# Side-chain changes in a minibinder against a STAS/SEC14 domain protein

The target is a STAS/SEC14 domain-containing protein from Paracoccaceae. Its site combines hydrophobic strand residues and accessible backbone groups with flanking helices and loops bearing polar and charged side chains.

Target sequence: MPASFTILPERGLVYVHYSGFVTIGDTRDAIADYLRHPASRPGQMQLVDLSDVTGFEDDIVELIKLQAGKADLFRPADGIQTLLVYYAPHDEGFAMAKLILRSWQGVTSVMATIQRHEAEALDILGQPERRMHDLLSAAG

Starting minibinder, 86 residues: MDKKAIARKTEMFIEVAENYRVDALDVVWALESLAEQAGFDLENGKMQDRIRKLELFMAQGDGYDVPYELRQEAAEVLKLILAKLN

Co-folded model of the target and the binder:
Amino acid sequence: MPASFTILPERGLVYVHYSGFVTIGDTRDAIADYLRHPASRPGQMQLVDLSDVTGFEDDIVELIKLQAGKADLFRPADGIQTLLVYYAPHDEGFAMAKLILRSWQGVTSVMATIQRHEAEALDILGQPERRMHDLLSAAG
Amino acid sequence: MDKKAIARKTEMFIEVAENYRVDALDVVWALESLAEQAGFDLENGKMQDRIRKLELFMAQGDGYDVPYELRQEAAEVLKLILAKLN
């Protein structure tokens, strides 16, 4: 699957993994699957791993529509922000992350940022692990 | 307009800008978006000066790893925006 996720409910965190060439449809499908998942909750932080991305569909208009629709469905209580960290150590994932950040620009309920370094991405999310594989192994 | 949500987003970005490596476009977009949402003067001279410096930095490379001084200067403008909300 070009887009997949693992929910870590005890951490309030979703690990999202993209690989290969990623389309807007792939993202839309993953969001739909997440919203149907019994462990999904408003305000879960996201660690979005773009390290295996090799290309992506560059359609900012469709992405803005997608993010605007999603933001209203999953708004956390009390004005709390949903924190999204895009891990993008390589050039293609970094280019994709910049497109995604642009799409979140007008959404007040989302705080999104790009990190090219694994330990910093985890630290921003408040996680003690320094590597994502340790995060996923410890959870489960 | 939810001032509490905008203030919290501004606080979170200040934390990121002060403590982590950041992409210059993320900083420019945060300054512009948060100022607009807060009703902060978009033509503020300090804000425009910081945006210009970040744009010059982007012209030199991929725009990642904004220098420490520029991150701190951006954070100071974000603190002015935050004060407008409180």
């Amino acid at each position: 699957m070009p887009a997949s996720f693992t929910i870590l409910p005890e951490r309030g965190l979703v690990y999202v993994h993209y690989s290969g060439f990623v389309t807007i449809g792939d993202t839309r499908d993953a969001i739909a699957d997440y919203l149907r998942h019994p462990a999904s909750r408003p305000g879960q932080m996201q660690l979005v791993d773009l390290s295996d991305v090799t290309g992506f569909e560059d359609d900012i208009v469709e992405l803005i529509k997608l993010q605007a629709g999603k933001a209203d469905l999953f708004r956390p209580a009390d004005g709390i922000q949903t924190l999204l960290v895009y891990y993008a150590p390589h050039d293609e994932g970094f280019a994709m992350a910049k497109l995604i950040l642009r799409s979140w620009q007008g959404v007040t309920s989302v705080m999104a940022t790009i990190q090219r370094h694994e330990a910093e991405a985890l630290d921003i999310l408040g996680q003690p692990e320094r590597r994502m594989h340790d995060l996923l192994s410890a959870a489960g | 307009m939810d001032k509490k949500a905008i203030a919290r987003k501004t606080e979170m970005f200040i934390e990121v800008a002060e403590n982590y490596r950041v992409d210059a476009l993320d900083v420019v977009w945060a300054l512009e978006s948060l100022a607009e949402q807060a009703g902060f003067d978009l033509e503020n001279g300090k804000m425009q000066d910081r945006i210009r410096k970040l744009e010059l930095f982007m012209a030199q490379g991929d725009g990642y790893d904004v220098p420490y001084e520029l991150r701190q200067e951006a954070a100071e403008v974000l603190k002015l925006i935050l004060a407008k909300l409180n």

All structures and binding outcomes described here are computed rather than measured. Each variant changes the binder and is compared with the baseline, the best design up to that point.

## Methionine 12 to aspartate

Met12, in the binder's first helix, rests against target Gln81, Leu83 and Met111. With aspartate, predicted affinity decreases sharply. No reliable bound arrangement emerges, possibly because burying a charge against this largely hydrophobic patch is costly.

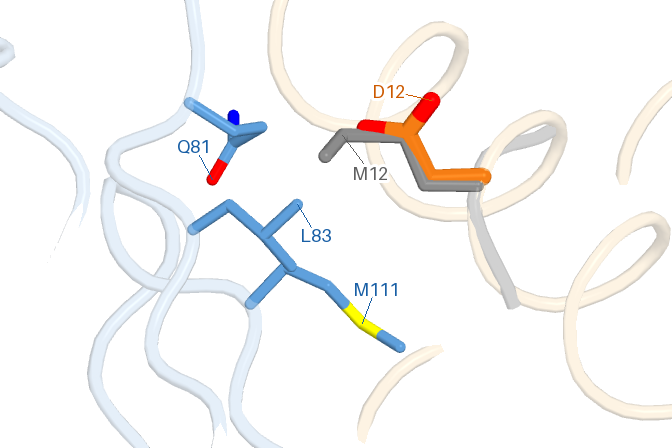
Methionine 12 to aspartate, overlaid on the baseline pose, with the old side chain gray, the new one orange and target Gln81, Leu83 and Met111 blue. Throughout, dashed lines are the polar contacts of just the one model drawn; the text counts only contacts that most of the models share.

## Lysine 9 to methionine

Binder Lys9, also in the first helix, donates hydrogen bonds to the target backbone at Val107 and Val110 and lies against Met111. Methionine is predicted to impair binding severely. The binder cannot be placed with confidence, probably because methionine lacks the ammonium group that anchors it to these carbonyls.

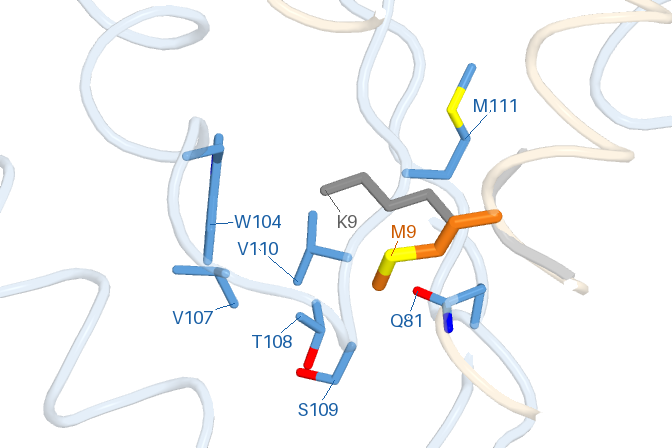
Lysine 9 to methionine, overlaid on the baseline pose near target Val107, Val110 and Met111.

## Methionine 12 to phenylalanine

An aromatic ring replaces the flexible chain that meets target Gln81, Leu83 and Met111. Predicted affinity increases greatly, and this variant becomes the baseline. Phe12 contacts target Leu83, Met111, Thr113 and Ile124, suggesting that it fills the hydrophobic patch more completely. Elsewhere, binder Arg8 and Asp26 gain hydrogen bonds to target Gln81 and the Ile114 backbone, respectively, while binder Phe13 loses contact with Met111.

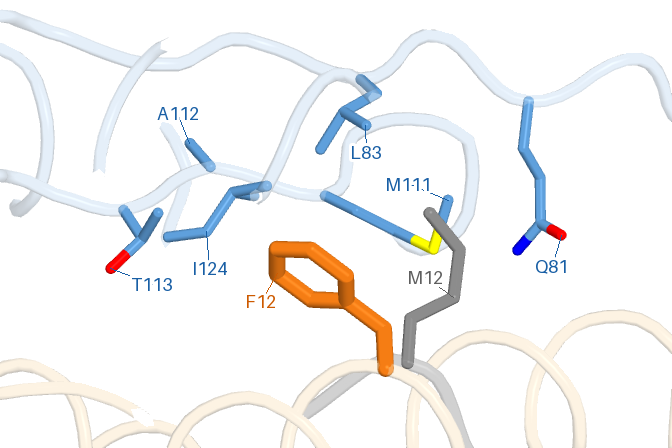
Methionine 12 to phenylalanine, with target Leu83, Met111, Thr113 and Ile124.

## Tyrosine 64 to threonine

Tyr64, in a binder loop, touches target Phe94, Arg116 and His117 and hydrogen-bonds to the Arg116 backbone. Threonine is predicted to be beneficial and is carried forward. It only grazes Arg116, but binder Gly63 and Asp65 gain hydrogen bonds to Arg116 and His117, respectively. The smaller residue may let its neighbours settle against the target.

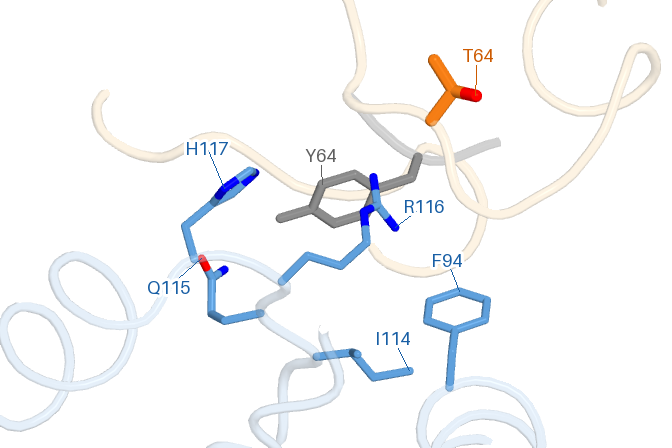
Tyrosine 64 to threonine, with target Phe94, Arg116 and His117.

## Aspartate 65 to alanine

Binder Asp65 forms a salt bridge with target Arg116 and a hydrogen bond with His117. Alanine is predicted to be strongly deleterious. It makes no lasting target contact, the binder shifts, and hydrogen bonds from binder Arg8, Lys9 and Arg21 are lost. The carboxylate thus appears to help position the wider interface.

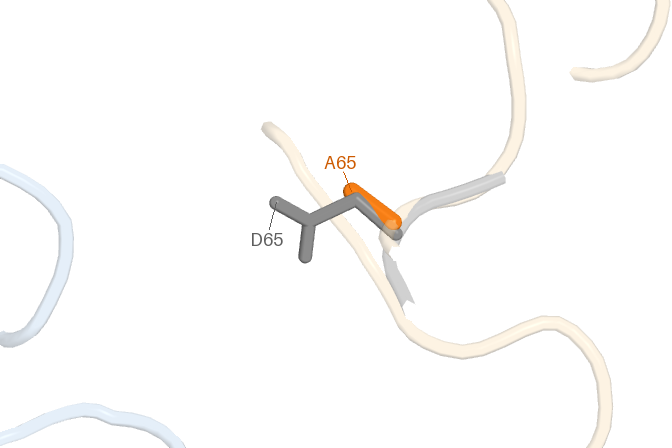
Aspartate 65 to alanine, with the baseline binder overlaid on the new pose.

## Arginine 8 to glutamate

In the binder's first helix, Arg8 lies along target Gln81 and hydrogen-bonds to it. Predicted affinity decreases with glutamate. The shorter side chain only brushes target Gln81 and Met111, so the missing bond is a likely cause.

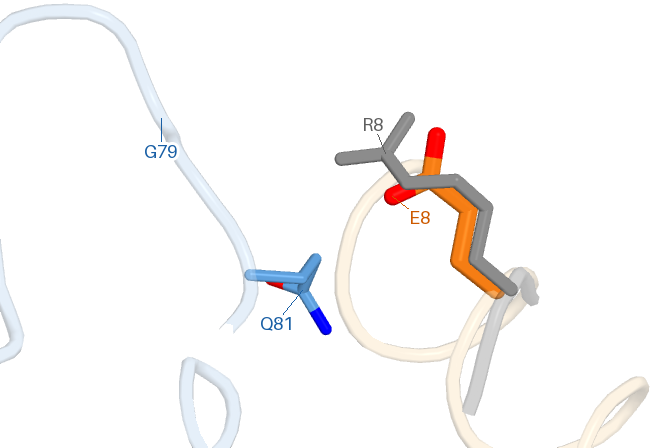
Arginine 8 to glutamate, with target Gly79 and Gln81.

## Tyrosine 20 to arginine

The binder's loop residue Tyr20 covers target Glu120, Asp123 and Ile124 and hydrogen-bonds to Asp123. Arginine is predicted to impair binding greatly. It forms a salt bridge with Asp123 and still touches Ile124, but the Glu120 contact disappears, as do backbone hydrogen bonds from binder Arg21 and Gly63. A charge pair apparently cannot replace the ring's fit.

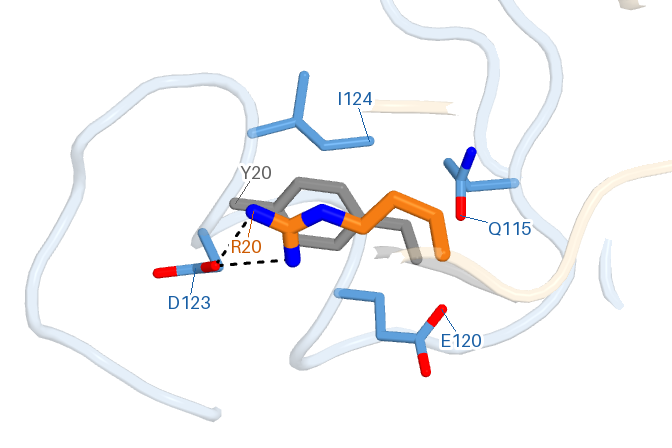
Tyrosine 20 to arginine, with target Glu120, Asp123 and Ile124.

## Aspartate 62 to leucine

Asp62, in a binder loop, pairs with target Lys98. The change to leucine is predicted to be deleterious. Leucine still meets Lys98, but nonpolar contact seems a poor substitute for the salt bridge.

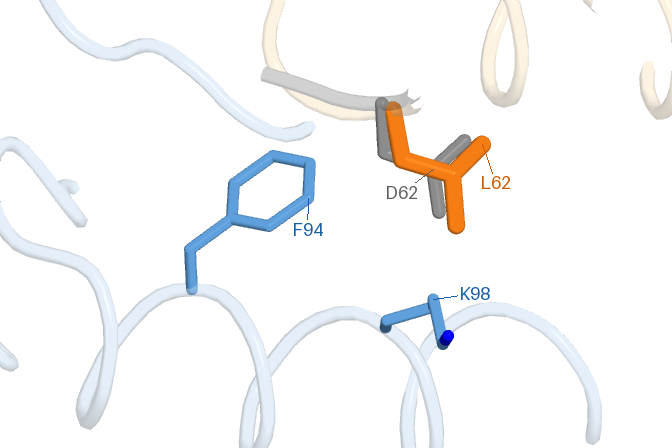
Aspartate 62 to leucine, with target Phe94 and Lys98.

## Glycine 63 to leucine

Binder Gly63 hydrogen-bonds through its backbone to target Arg116. With leucine here, predicted affinity decreases. The bond persists and contacts with target Asp91 and Phe94 appear, but binder Arg21 loses its backbone bond to target Gln115. The loop may need glycine's small size or conformational freedom.

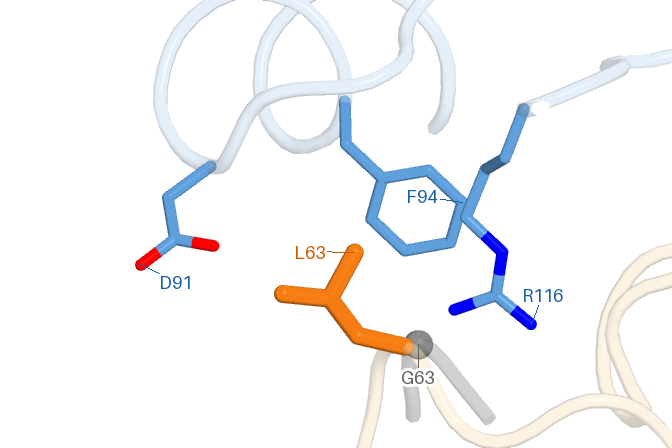
Glycine 63 to leucine, with target Asp91, Phe94 and Arg116.

## Serine 33 to leucine

Ser33, in the binder's second helix, touches target Gln105 and hydrogen-bonds to its backbone. Leucine brings a large decrease in predicted affinity. It remains against Gln105, but neither it nor binder Lys9 bonds to that residue's backbone, suggesting that this spot suits a small polar group.

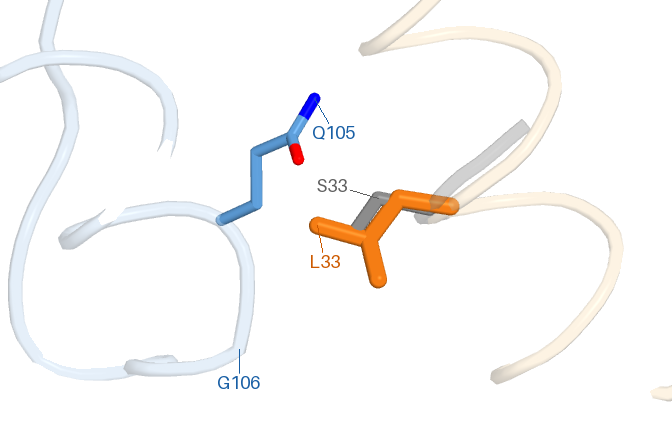
Serine 33 to leucine, with target Gln105 and Gly106.

## Arginine 8 to tryptophan

A bulky ring replaces the arginine that bonds to target Gln81. The change is predicted to be highly deleterious. Tryptophan lies against target Gln81 and Met111 without that bond, and binder Lys9 loses its bond to target Gln105. Glutamate incurs both losses too, so these alone do not explain the larger penalty.

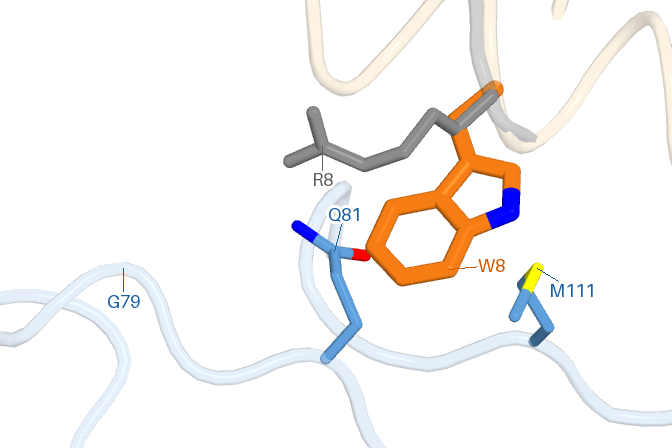
Arginine 8 to tryptophan, with target Gly79, Gln81 and Met111.

## Arginine 8 to valine

The same arginine, alongside target Gln81, gives way to a short branched side chain. This is predicted to impair binding. Valine touches Gln81 but cannot hydrogen-bond through its side chain, again pointing to the value of arginine's polar tip.

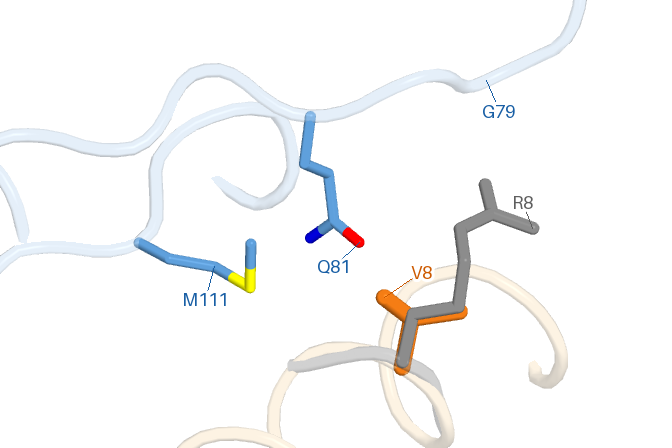
Arginine 8 to valine, with target Gly79, Gln81 and Met111.

## Arginine 21 to glutamate

Arg21, in a binder loop, rests on target His117, forms a salt bridge with Glu120, and bonds through its backbone to Gln115 and Glu120. Predicted affinity decreases steeply on reversing the charge. Glutamate makes only a hydrogen bond to His117, and several contacts elsewhere lapse. Repulsion from Glu120 probably unsettles the loop.

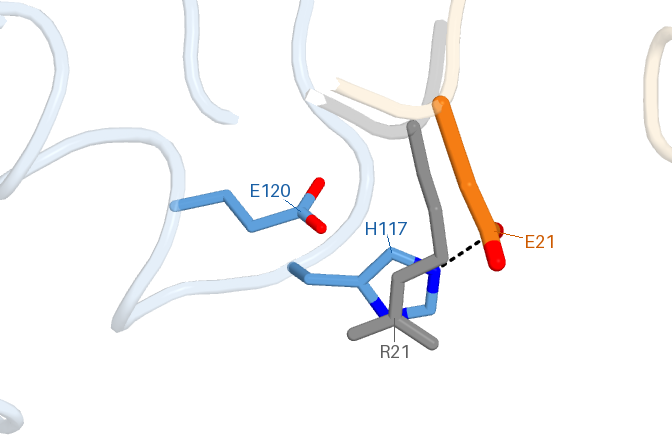
Arginine 21 to glutamate, with target His117 and Glu120.

## Tyrosine 20 to asparagine

A small amide replaces the ring spanning target Glu120, Asp123 and Ile124. Asparagine is predicted to impair binding severely. It reaches only Ile124, which binder Val16 now also touches, and binder Lys9 and Arg21 lose bonds to target Gln105 and Gln115, respectively. As with arginine, losing tyrosine's broad face and hydroxyl is the likely cost.

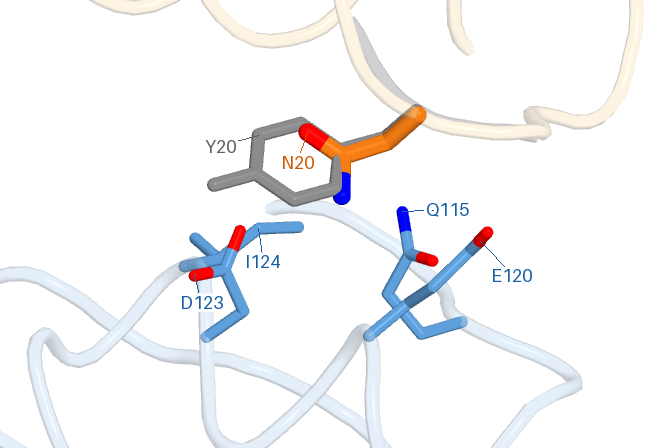
Tyrosine 20 to asparagine, with target Glu120, Asp123 and Ile124.

## Arginine 21 to serine

This variant shortens the side chain that lies on target His117 and pairs with Glu120. It is predicted to be deleterious. Serine loses the salt bridge and His117 contact, but keeps the backbone bonds and hydrogen-bonds to Glu120, which may explain why it costs less than glutamate.

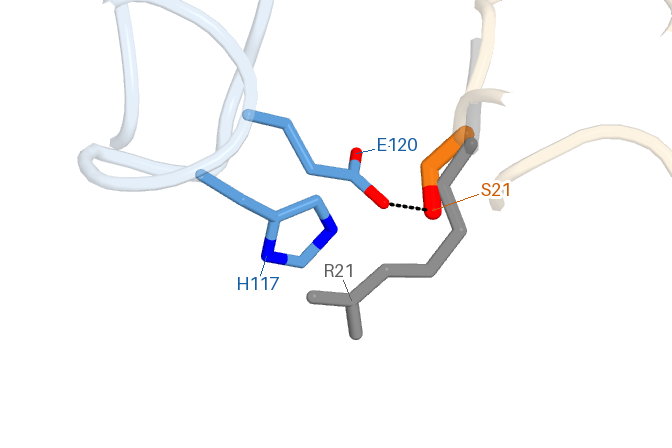
Arginine 21 to serine, with target His117 and Glu120.

## Phenylalanine 13 to lysine

Phe13, in the binder's first helix, makes only marginal contact with target Ala112. Lysine is predicted to improve binding and is retained. It hydrogen-bonds to the Ala112 backbone, and binder Phe12 gains contact with the same residue. The benefit plausibly comes from exchanging an underused ring for a donor that reaches a backbone carbonyl.

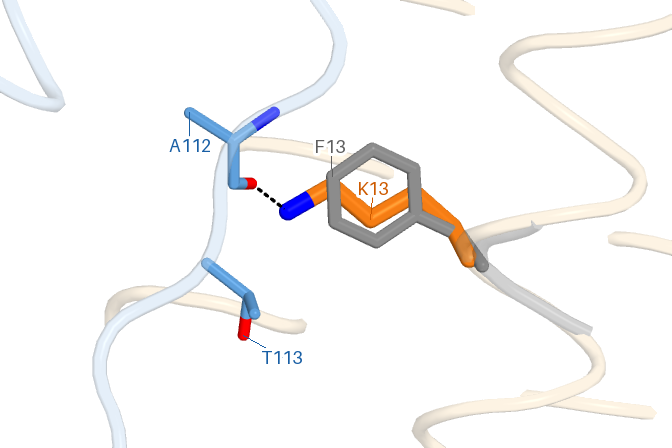
Phenylalanine 13 to lysine, with target Ala112 and Thr113.

## The resulting design and the target's preferences

The best design combines methionine 12 to phenylalanine, tyrosine 64 to threonine and phenylalanine 13 to lysine. Its predicted affinity is far above that of the start, and its interface is modelled with confidence.

Final sequence: MDKKAIARKTEFKIEVAENYRVDALDVVWALESLAEQAGFDLENGKMQDRIRKLELFMAQGDGTDVPYELRQEAAEVLKLILAKLN

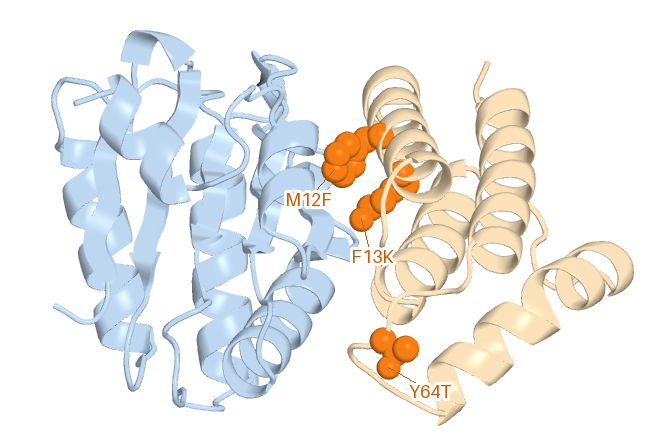
The final complex, with the target pale blue, the binder pale orange and the changed side chains Phe12, Lys13 and Thr64 as orange spheres.

The predictions favor aromatic anchors at binder positions 12 and 20: phenylalanine on the hydrophobic patch around target Leu83 and Met111, and tyrosine across target Glu120, Asp123 and Ile124. Around these they favor hydrogen-bond donors, with binder Lys9, Lys13 and the small Ser33 addressing the target backbone, binder Arg8 reaching target Gln81, and binder Arg21 pairing with target Glu120. In the binder loop facing target Lys98, Arg116 and His117, they favor aspartate at 62 and 65, glycine at 63 and threonine over tyrosine at 64.

The predictions argue against acidic residues at binder positions 8, 12 and 21, and against replacing the polar side chains at 8, 9, 33, 62 and 65 with hydrophobic ones, even where the replacement still touches the target.